Nanobody designs against a glycosyltransferase 6 domain protein

The target was glycosyltransferase 6 domain-containing protein 1-like, from Eutheria, possibly a single domain of it: MPGTFVLFFLFHRFVDQYLQQFIQSANKHFMSGYNVIFYILMEDFSKLPPIELGPLRTFKLCIVLRQHVWKDLNYIYMRNLNIYILEHIQYEVDFLFSMTVNQIFKNNFGVEALGKSVAQLHAWWYFGHAKNFPYERSPNSAVFIPFGEGDFYYHGAIFGGTPYEVLAFIEEYKKGVQNDARSGFKSAYEHYLNKYLFINKPTKLLSPEYNWDPNFRPPPQIKHVKIEWQSKSI

The starting binder was a nanobody (VHH): QVQLVESGGGLVRPGGSLRLSCAASGSHLELYSFGWYRQAPGKQRELVARIMPFGATDYADSVKGRFTISRDNAKNAVYLQMNSLKPEDTAVYYCNAVDTSADGGRYWGQGTQVTVSS

The predicted pose of the binder on its target:
């Protein structure tokens, strides 16, 4: 185990507004004491802010490849993530995480979070009833989950695992989106993620402390927030 | 994309009531939290009330017990019932929506004026 990890981030449409805080906080808190490669997916490298990294940290810039017909930003970046994992990342690391840039690390996010397949429990839905979880409930969708079924609701801002397990998710995501598109249906990105994880249980669940919205009061069970989720005006 | 349209503002006497409405349009609105913010002239915009996708609510201390936020998911509408209005409640009131999913977008309406005056 070389201790090399990829902090890979899923596109957020305001990457230039969030990226510096995200990377600077990850530089400090993510896998401290281990080798980390930050893969940064961008459409326009001129928007890269100044980045200063400590020891054991490097970054790689990845151009986002876009076809004219693709309108779904999540689909575009998942296709790009697939390509970079297949061509480069799988040969460089044992574990990777995909994270959106609208997050700020507040405390240590370390090796305790590693696993073959890692998913983030959704803070807002974790304390709710499963019957109210916002799974895709239309039987017309490839990612349909019938009423009465379900166990957890996962947040799409963080997922991870071995390159093999992450590739498996991305392939099923792409197939689900394509199947729905052929029938004129489109579900939310998190619905595709949640269907996959309902069928293919993750080996590691990250508590709501790993992704918390600071605009809401934490219940007593939330004591040591690792990442604060951020939203900003479009 | 989410669009928000507020209505229901107006002029009211102290002690009176108003009900603000926010019509939301867009995809997957069940994943959103909604809120009302207000901005008085010369002041910063402040949170008044917020309602989460599963119904939990949060209120500014200055409006607790007087204002009630609610949502009707079938109509994609969010409401703010304002009772026992005071002159200090005078402001432009804005509907706000936050995508609680990974996409994380935050959207604002154009605002509706509330004036509380004798």
């Amino acid at each position: 185990m070389p201790g090399t990890f990829v902090l890979f981030f899923l596109f957020h449409r305001f990457v230039d507004q969030y990226l510096q805080q995200f990377i600077q906080s990850a530089n400090k808190h993510f896998m401290s004491g281990y080798n980390v490669i930050f893969y940064i997916l961008m459409e326009d490298f001129s928007k890269l802010p100044p980045i200063e990294l400590g020891p054991l940290r490097t970054f790689k810039l990845c151009i986002v490849l876009r076809q004219h017909v693709w309108k779904d930003l999540n689909y575009i970046y998942m296709r790009n993530l697939n390509i970079y994992i297949l061509e480069h990342i799988q040969y460089e690391v044992d574990f990777l995480f995909s994270m959106t840039v609208n997050q700020i690390f507040k405390n240590n996010f370390g090796v305790e979070a590693l696993g073959k397949s890692v998913a983030q429990l959704h803070a807002w839905w974790y304390f709710g009833h499963a019957k109210n979880f916002p799974y895709e409930r239309s039987p017309n969708s490839a990612v349909f989950i019938p009423f009465g079924e379900g166990d957890f609701y996962y947040h799409g801002a963080i997922f991870g695992g071995t390159p093999y397990e992450v590739l498996a998710f991305i392939e099923e995501y792409k197939k689900g989106v394509q199947n729905d598109a052929r029938s004129g249906f489109k579900s939310a990105y998190e619905h595709y993620l949640n269907k996959y994880l309902f069928i293919n249980k993750p080996t590691k669940l990250l508590s709501p402390e790993y992704n918390w919205d600071p605009n809401f009061r934490p219940p007593p069970q939330i004591k040591h927030v690792k990442i604060e989720w951020q939203s900003k005006s479009i | 994309q989410v669009q928000l349209v507020e209505s229901g503002g107006g002029l009211v006497r102290p002690g009176g009531s108003l009900r603000l409405s926010c019509a939301a349009s867009g995809s997957h609105l069940e994943l959103y939290s909604f809120g009302w913010y207000r901005q008085a002239p010369g002041k910063q915009r402040e949170l008044v009330a917020r309602i989460m996708p599963f119904g939990a609510t949060d209120y500014a201390d200055s409006v607790k017990g007087r204002f009630t936020i609610s949502r009707d998911n079938a109509k994609n509408a969010v409401y703010l019932q304002m009772n026992s209005l005071k002159p200090e409640d005078t402001a432009v009131y804005y509907c706000n929506a936050v995508d609680t999913s990974a996409d994380g977008g935050r959207y604002w309406g154009q605002g509706t004026q509330v004036t509380v005056s004798s």

Numbering runs sequentially along each chain rather than by an antibody scheme. The site consisted mostly of target loops. The binder's CDR1 lay against target P134, S187 and A188, and CDR2 against W124, W125, N215 and F216. CDR3 reached target N74, H122, H155 to A157, Y189 and E190, and ran along the target's tail, W229 to I234. All structures and outcomes here were computed, with a prediction rather than an experiment deciding each comparison.

1. The first design changed the binder's H to F at position 28, T to R at 100 and D to N at 103. H28 had touched target S187 and A188, T100 had met H122, H155 and W124, and D103 had hydrogen-bonded to N74. It came out ahead of the start in the prediction and became the running best. F28 traded a hydrogen bond to A188 for packing on target H191. R100 formed a salt bridge with target D213 and a hydrogen bond with N215, while the backbones of N103 and G104 bonded to target K232. The new charge pair plausibly helped, though no mutation was tested alone.

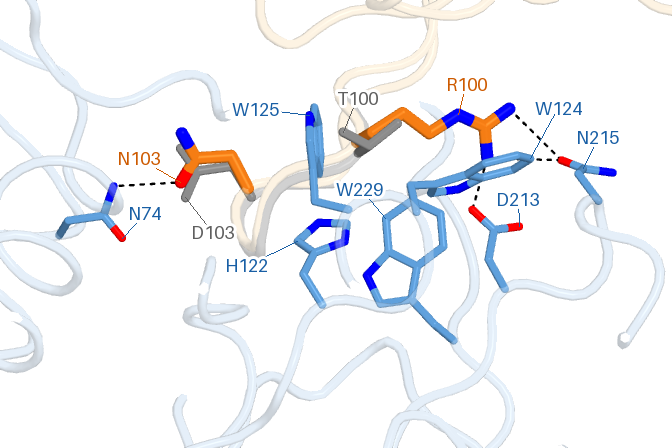
T to R at 100 and D to N at 103 near target N74, D213 and N215, with old side chains gray, new ones orange and target residues blue. The close-ups each come from a single predicted structure, whose polar contacts are dashed; the text counts only contacts that most of the models share.

2. The mutations were F to Y at position 28, S to R at 101 and Y to W at 107. F28 had rested on target S187, A188 and H191, S101 on E190, and Y107 on I234. Predicted affinity was far lower than for the running best. The binder could not be placed reliably, leaving no contacts to interpret. All three side chains grew, so crowding was one possibility.

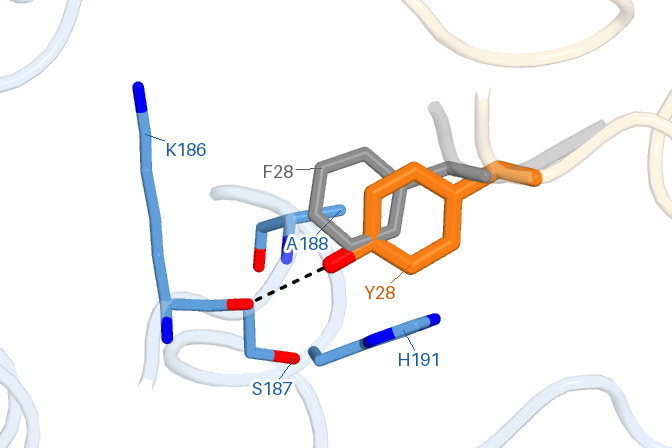
F to Y at 28 beside target K186, S187, A188 and H191.

3. This design combined F to W at position 28, R to N at 100 and A to G at 102. F28 had packed around target A188, R100 had paired with D213, and A102 had nestled against G156, A157 and Y189, its backbone bonded to E190. It fell far behind in the prediction, with no dependable binding geometry. Losing both arginine's charge and alanine's methyl group may have loosened CDR3, although the larger ring at 28 could also have contributed.

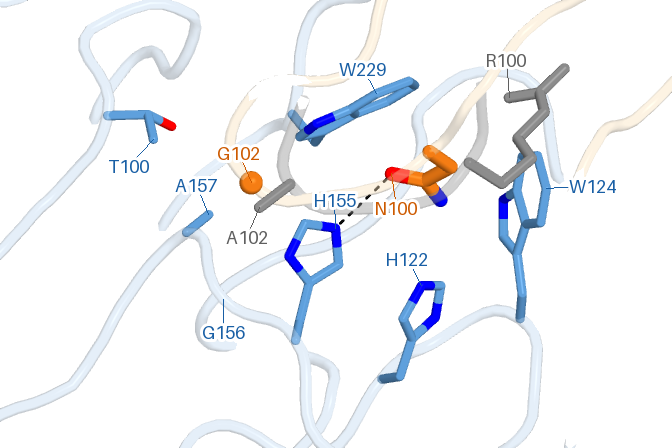
R to N at 100 and A to G at 102 near target H122, W124, G156 and A157.

4. Next came F to Y at position 28, S to D at 101 and A to V at 102, where the old residues had touched target H191, E190 and G156 respectively, among others. The running best stayed far ahead in the prediction, and the variant's placement was uncertain. Aspartate may have been repelled by target E190, or branched valine may have overfilled the space that held alanine.

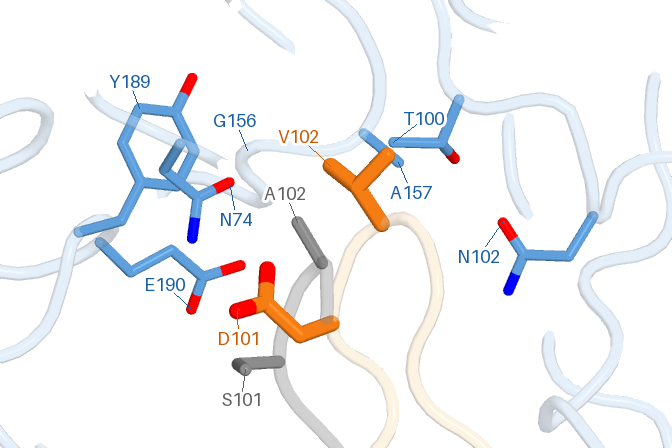
A to V at 102 and S to D at 101, laid onto the earlier design's pose near target G156, A157, Y189 and E190.

5. The binder changed from N to R at position 103 and R to M at 106. N103 had hydrogen-bonded to target N74 and K232, and R106 to S231 and K232. Predicted affinity was lower, and neither mutation was kept. R103 only grazed target N102. M106 made backbone bonds with target K232 and I234 but none with S231, and binder G104 lost its bond to K232. The lost polar contacts probably outweighed those gained nearby.

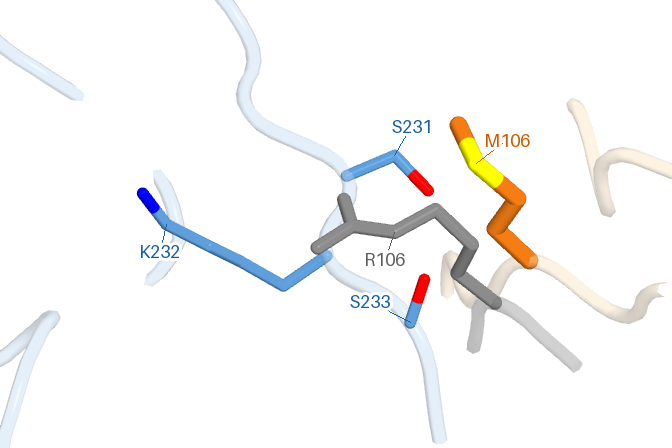
R to M at 106 beside target S231, K232 and S233.

6. This design paired L to F at position 31 with R to N at 106. L31 had leaned on target P134, while R106 had bonded to S231 and K232. It came out ahead in the prediction, and both mutations entered the running best. F31 kept P134 and reached target A188 and H191. N106 packed against and hydrogen-bonded to S231, with backbone bonds to target K232 and I234. The ring likely covered its patch more fully, and a compact amide may have suited the serine; their shares could not be separated.

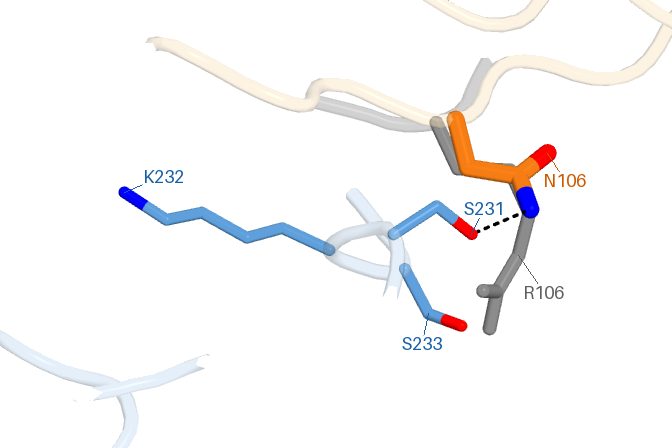
R to N at 106 beside target S231, K232 and S233.

7. The mutations were F to T at position 31 and A to L at 102. F31 had spanned target P134, A188 and H191, and A102 had sat against G156 and A157. Predicted affinity dropped sharply, and no trustworthy complex emerged. Leucine may have been too large so near the target's backbone, as suspected for valine, while threonine offered much less packing surface than phenylalanine.

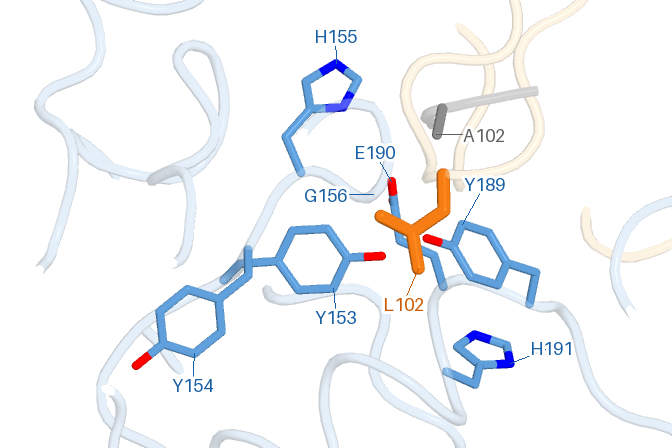
A to L at 102, laid onto the earlier design's pose near target H155, G156, Y189 and E190.

8. Here F to M at position 31 accompanied N to S at 103. F31 had covered target P134, A188 and H191, whereas N103 only brushed N74 and K232 in the running best. The design came out behind in the prediction. M31 retained A188 and H191 but lost P134, and S103 made only glancing contacts. A flexible chain seemed a poorer fit than the ring, though the serine may have shared the cost.

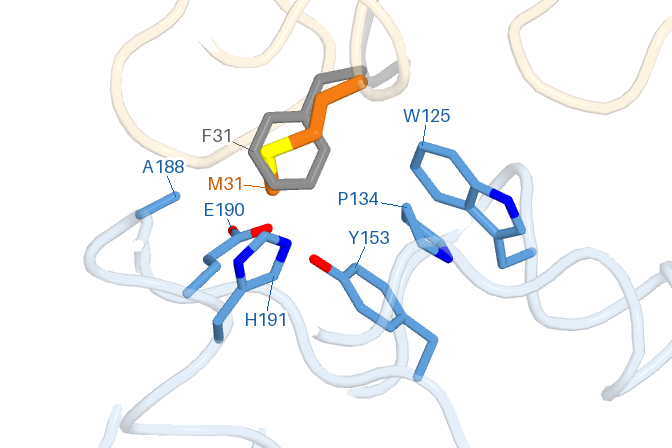
F to M at 31 near target P134, A188 and H191.

9. The binder changed from E to N at position 30, T to Y at 57 and V to I at 98. E30 had skimmed target W125, P134 and H191, T57 had no lasting contact, and V98 had rested on W229. Predicted affinity was higher, so all three were carried forward. N30 settled onto P134, I98 stayed on W229, and Y57 still had no consistent partner. Binder S33 and P53 gained packing on target W124, with P53 leaving W125, and M52 reached target F216. Closer packing across the interface was a plausible explanation.

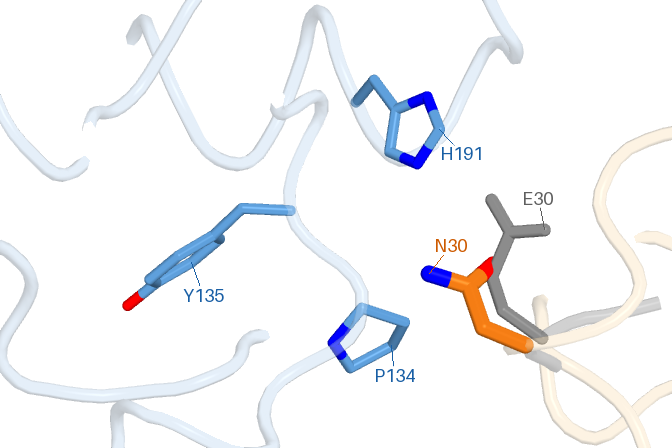
E to N at 30 beside target P134, Y135 and H191.

10. This design carried N to Q at position 30, D to M at 99 and S to L at 101. N30 had touched target P134, D99 had scarcely reached W229, and S101 had lain against E190. It came out far behind in the prediction and had no credible docked arrangement. A bulky hydrophobic leucine beside the charged E190 was one suspect, but the cause remained open.

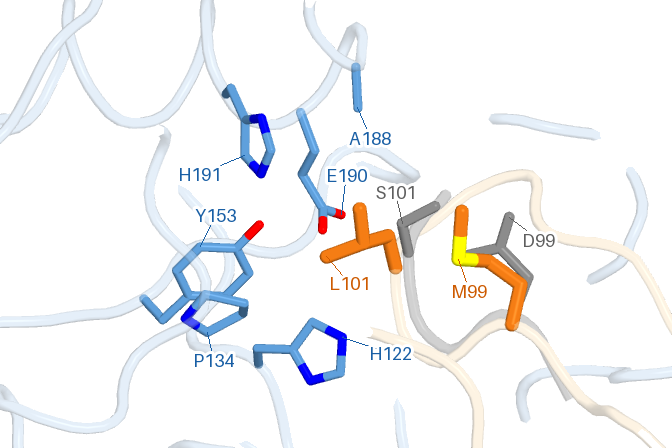
S to L at 101 and D to M at 99 near target H122, Y153 and E190.

11. The mutations were F to Y at position 28 and M to F at 52. F28 had contacted target S187, A188 and H191, and M52 had lain against W124 and F216. Predicted affinity was lower. Y28 added hydrogen bonds to target E136 and the K186 backbone but left A188. F52 exchanged F216 for target N215, and binder S33 and P53 came away from W124. The new bonds apparently did not repay the disturbed packing.

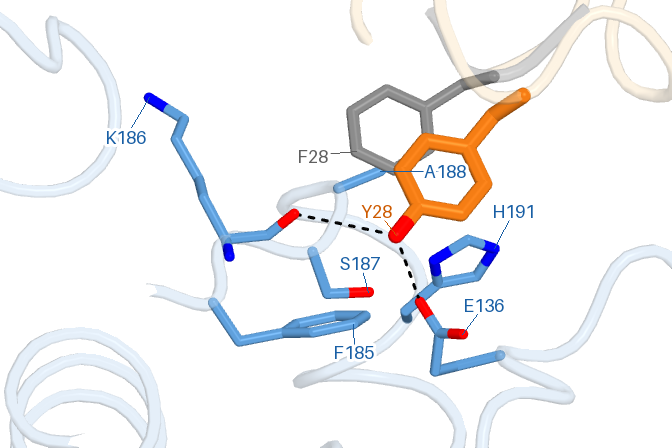
F to Y at 28 near target E136, K186, S187 and H191.

12. Two starting residues returned, through R to T at position 100 and N to D at 103. R100 had bonded to target D213, N215 and H122 while lying against W124, W125 and W229; N103 had bonded to N74. The design came out behind in the prediction. Binder T100 still met H122, W124 and W125 but lost D213, N215 and W229. Because D103 kept the N74 bond, losing the long, charged arginine seemed the likelier cause.

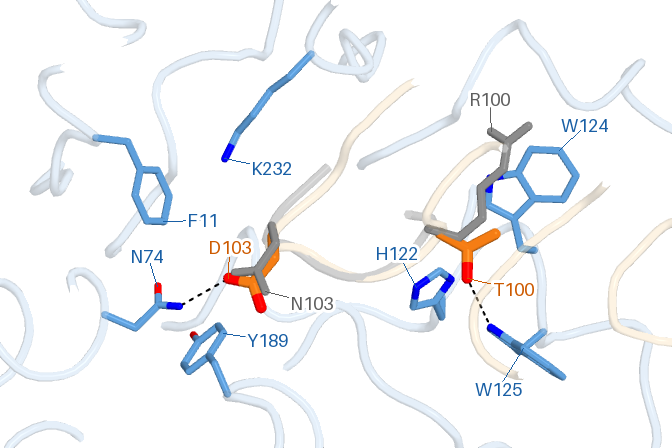
R to T at 100 and N to D at 103 near target N74, H122, W124 and W125.

13. CDR3 changed from S to N at position 101, A to S at 102 and G to E at 105. S101 had touched target E190, A102 had met G156, Y189 and E190, and G105 had grazed K232 and I234. Predicted affinity was essentially unchanged, and the running best stood. N101 hydrogen-bonded to target H122 and Y153, S102 added a bond to E190, and E105 hardly engaged K232. Small polar residues seemed to fit, their bonds perhaps just offsetting the cost of shedding water.

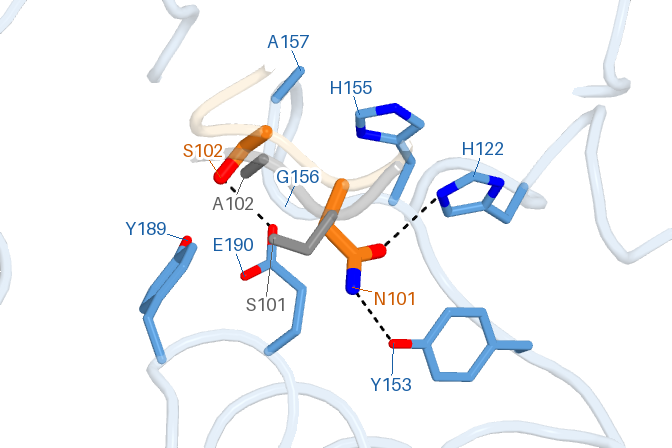
A to S at 102 and S to N at 101 near target H122, Y153, G156 and E190.

14. This design combined S to L at position 101, N to E at 103 and Y to H at 107. The old residues had contacted target E190, N74 and I234 respectively. Predicted affinity was much lower, and the binder's position was unresolved. Leucine at 101 was shared with design 10, which strengthened the suspicion against it without isolating it.

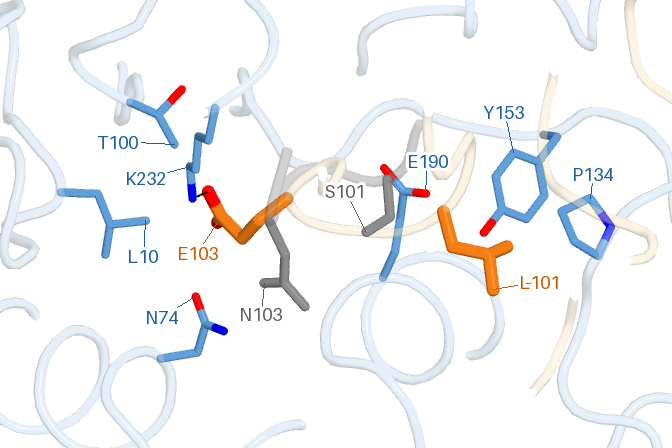
S to L at 101 and N to E at 103 near target N74, Y153, E190 and K232.

The overall best was design 9, which accumulated the mutations of designs 1, 6 and 9 and came out far ahead of the start in the prediction, with a confidently modelled interface: QVQLVESGGGLVRPGGSLRLSCAASGSFLNFYSFGWYRQAPGKQRELVARIMPFGAYDYADSVKGRFTISRDNAKNAVYLQMNSLKPEDTAVYYCNAIDRSANGGNYWGQGTQVTVSS

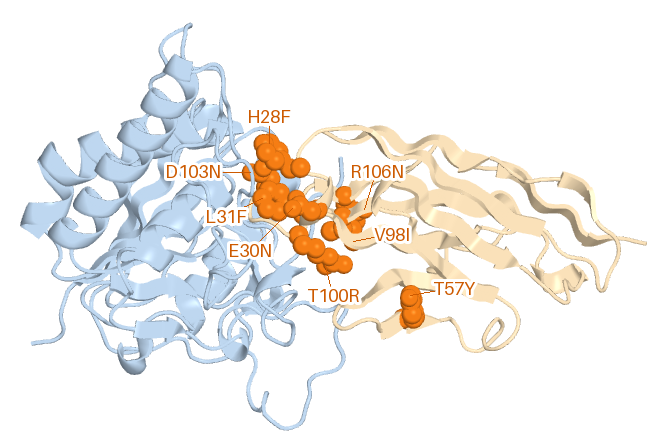
The final complex, with the target pale blue, the binder pale orange and side chains that differ from the start as orange spheres.

In the binder's CDR3, the predictions favored arginine at 100, long enough to lie along the target's tryptophans and pair with D213. They favored compact residues next to it: serine or asparagine at 101, and alanine or serine at 102. Asparagines at 103 and 106 supplied hydrogen bonds to target N74 and S231, while the loop's backbone paired with the target's tail, flanked by I98 on W229 and Y107 on I234. In CDR1, the preferred design placed phenylalanines at 28 and 31 over target A188 and H191, with N30 on P134. In CDR2, it kept M52 and P53 against target W124 and F216.

The predictions argued against arginine, aspartate or leucine at binder position 101, and glycine, valine or leucine at 102. Every design containing one fell far behind, although each carried other mutations too. Extra hydrogen bonds did not reliably raise predicted affinity, especially when existing packing was lost.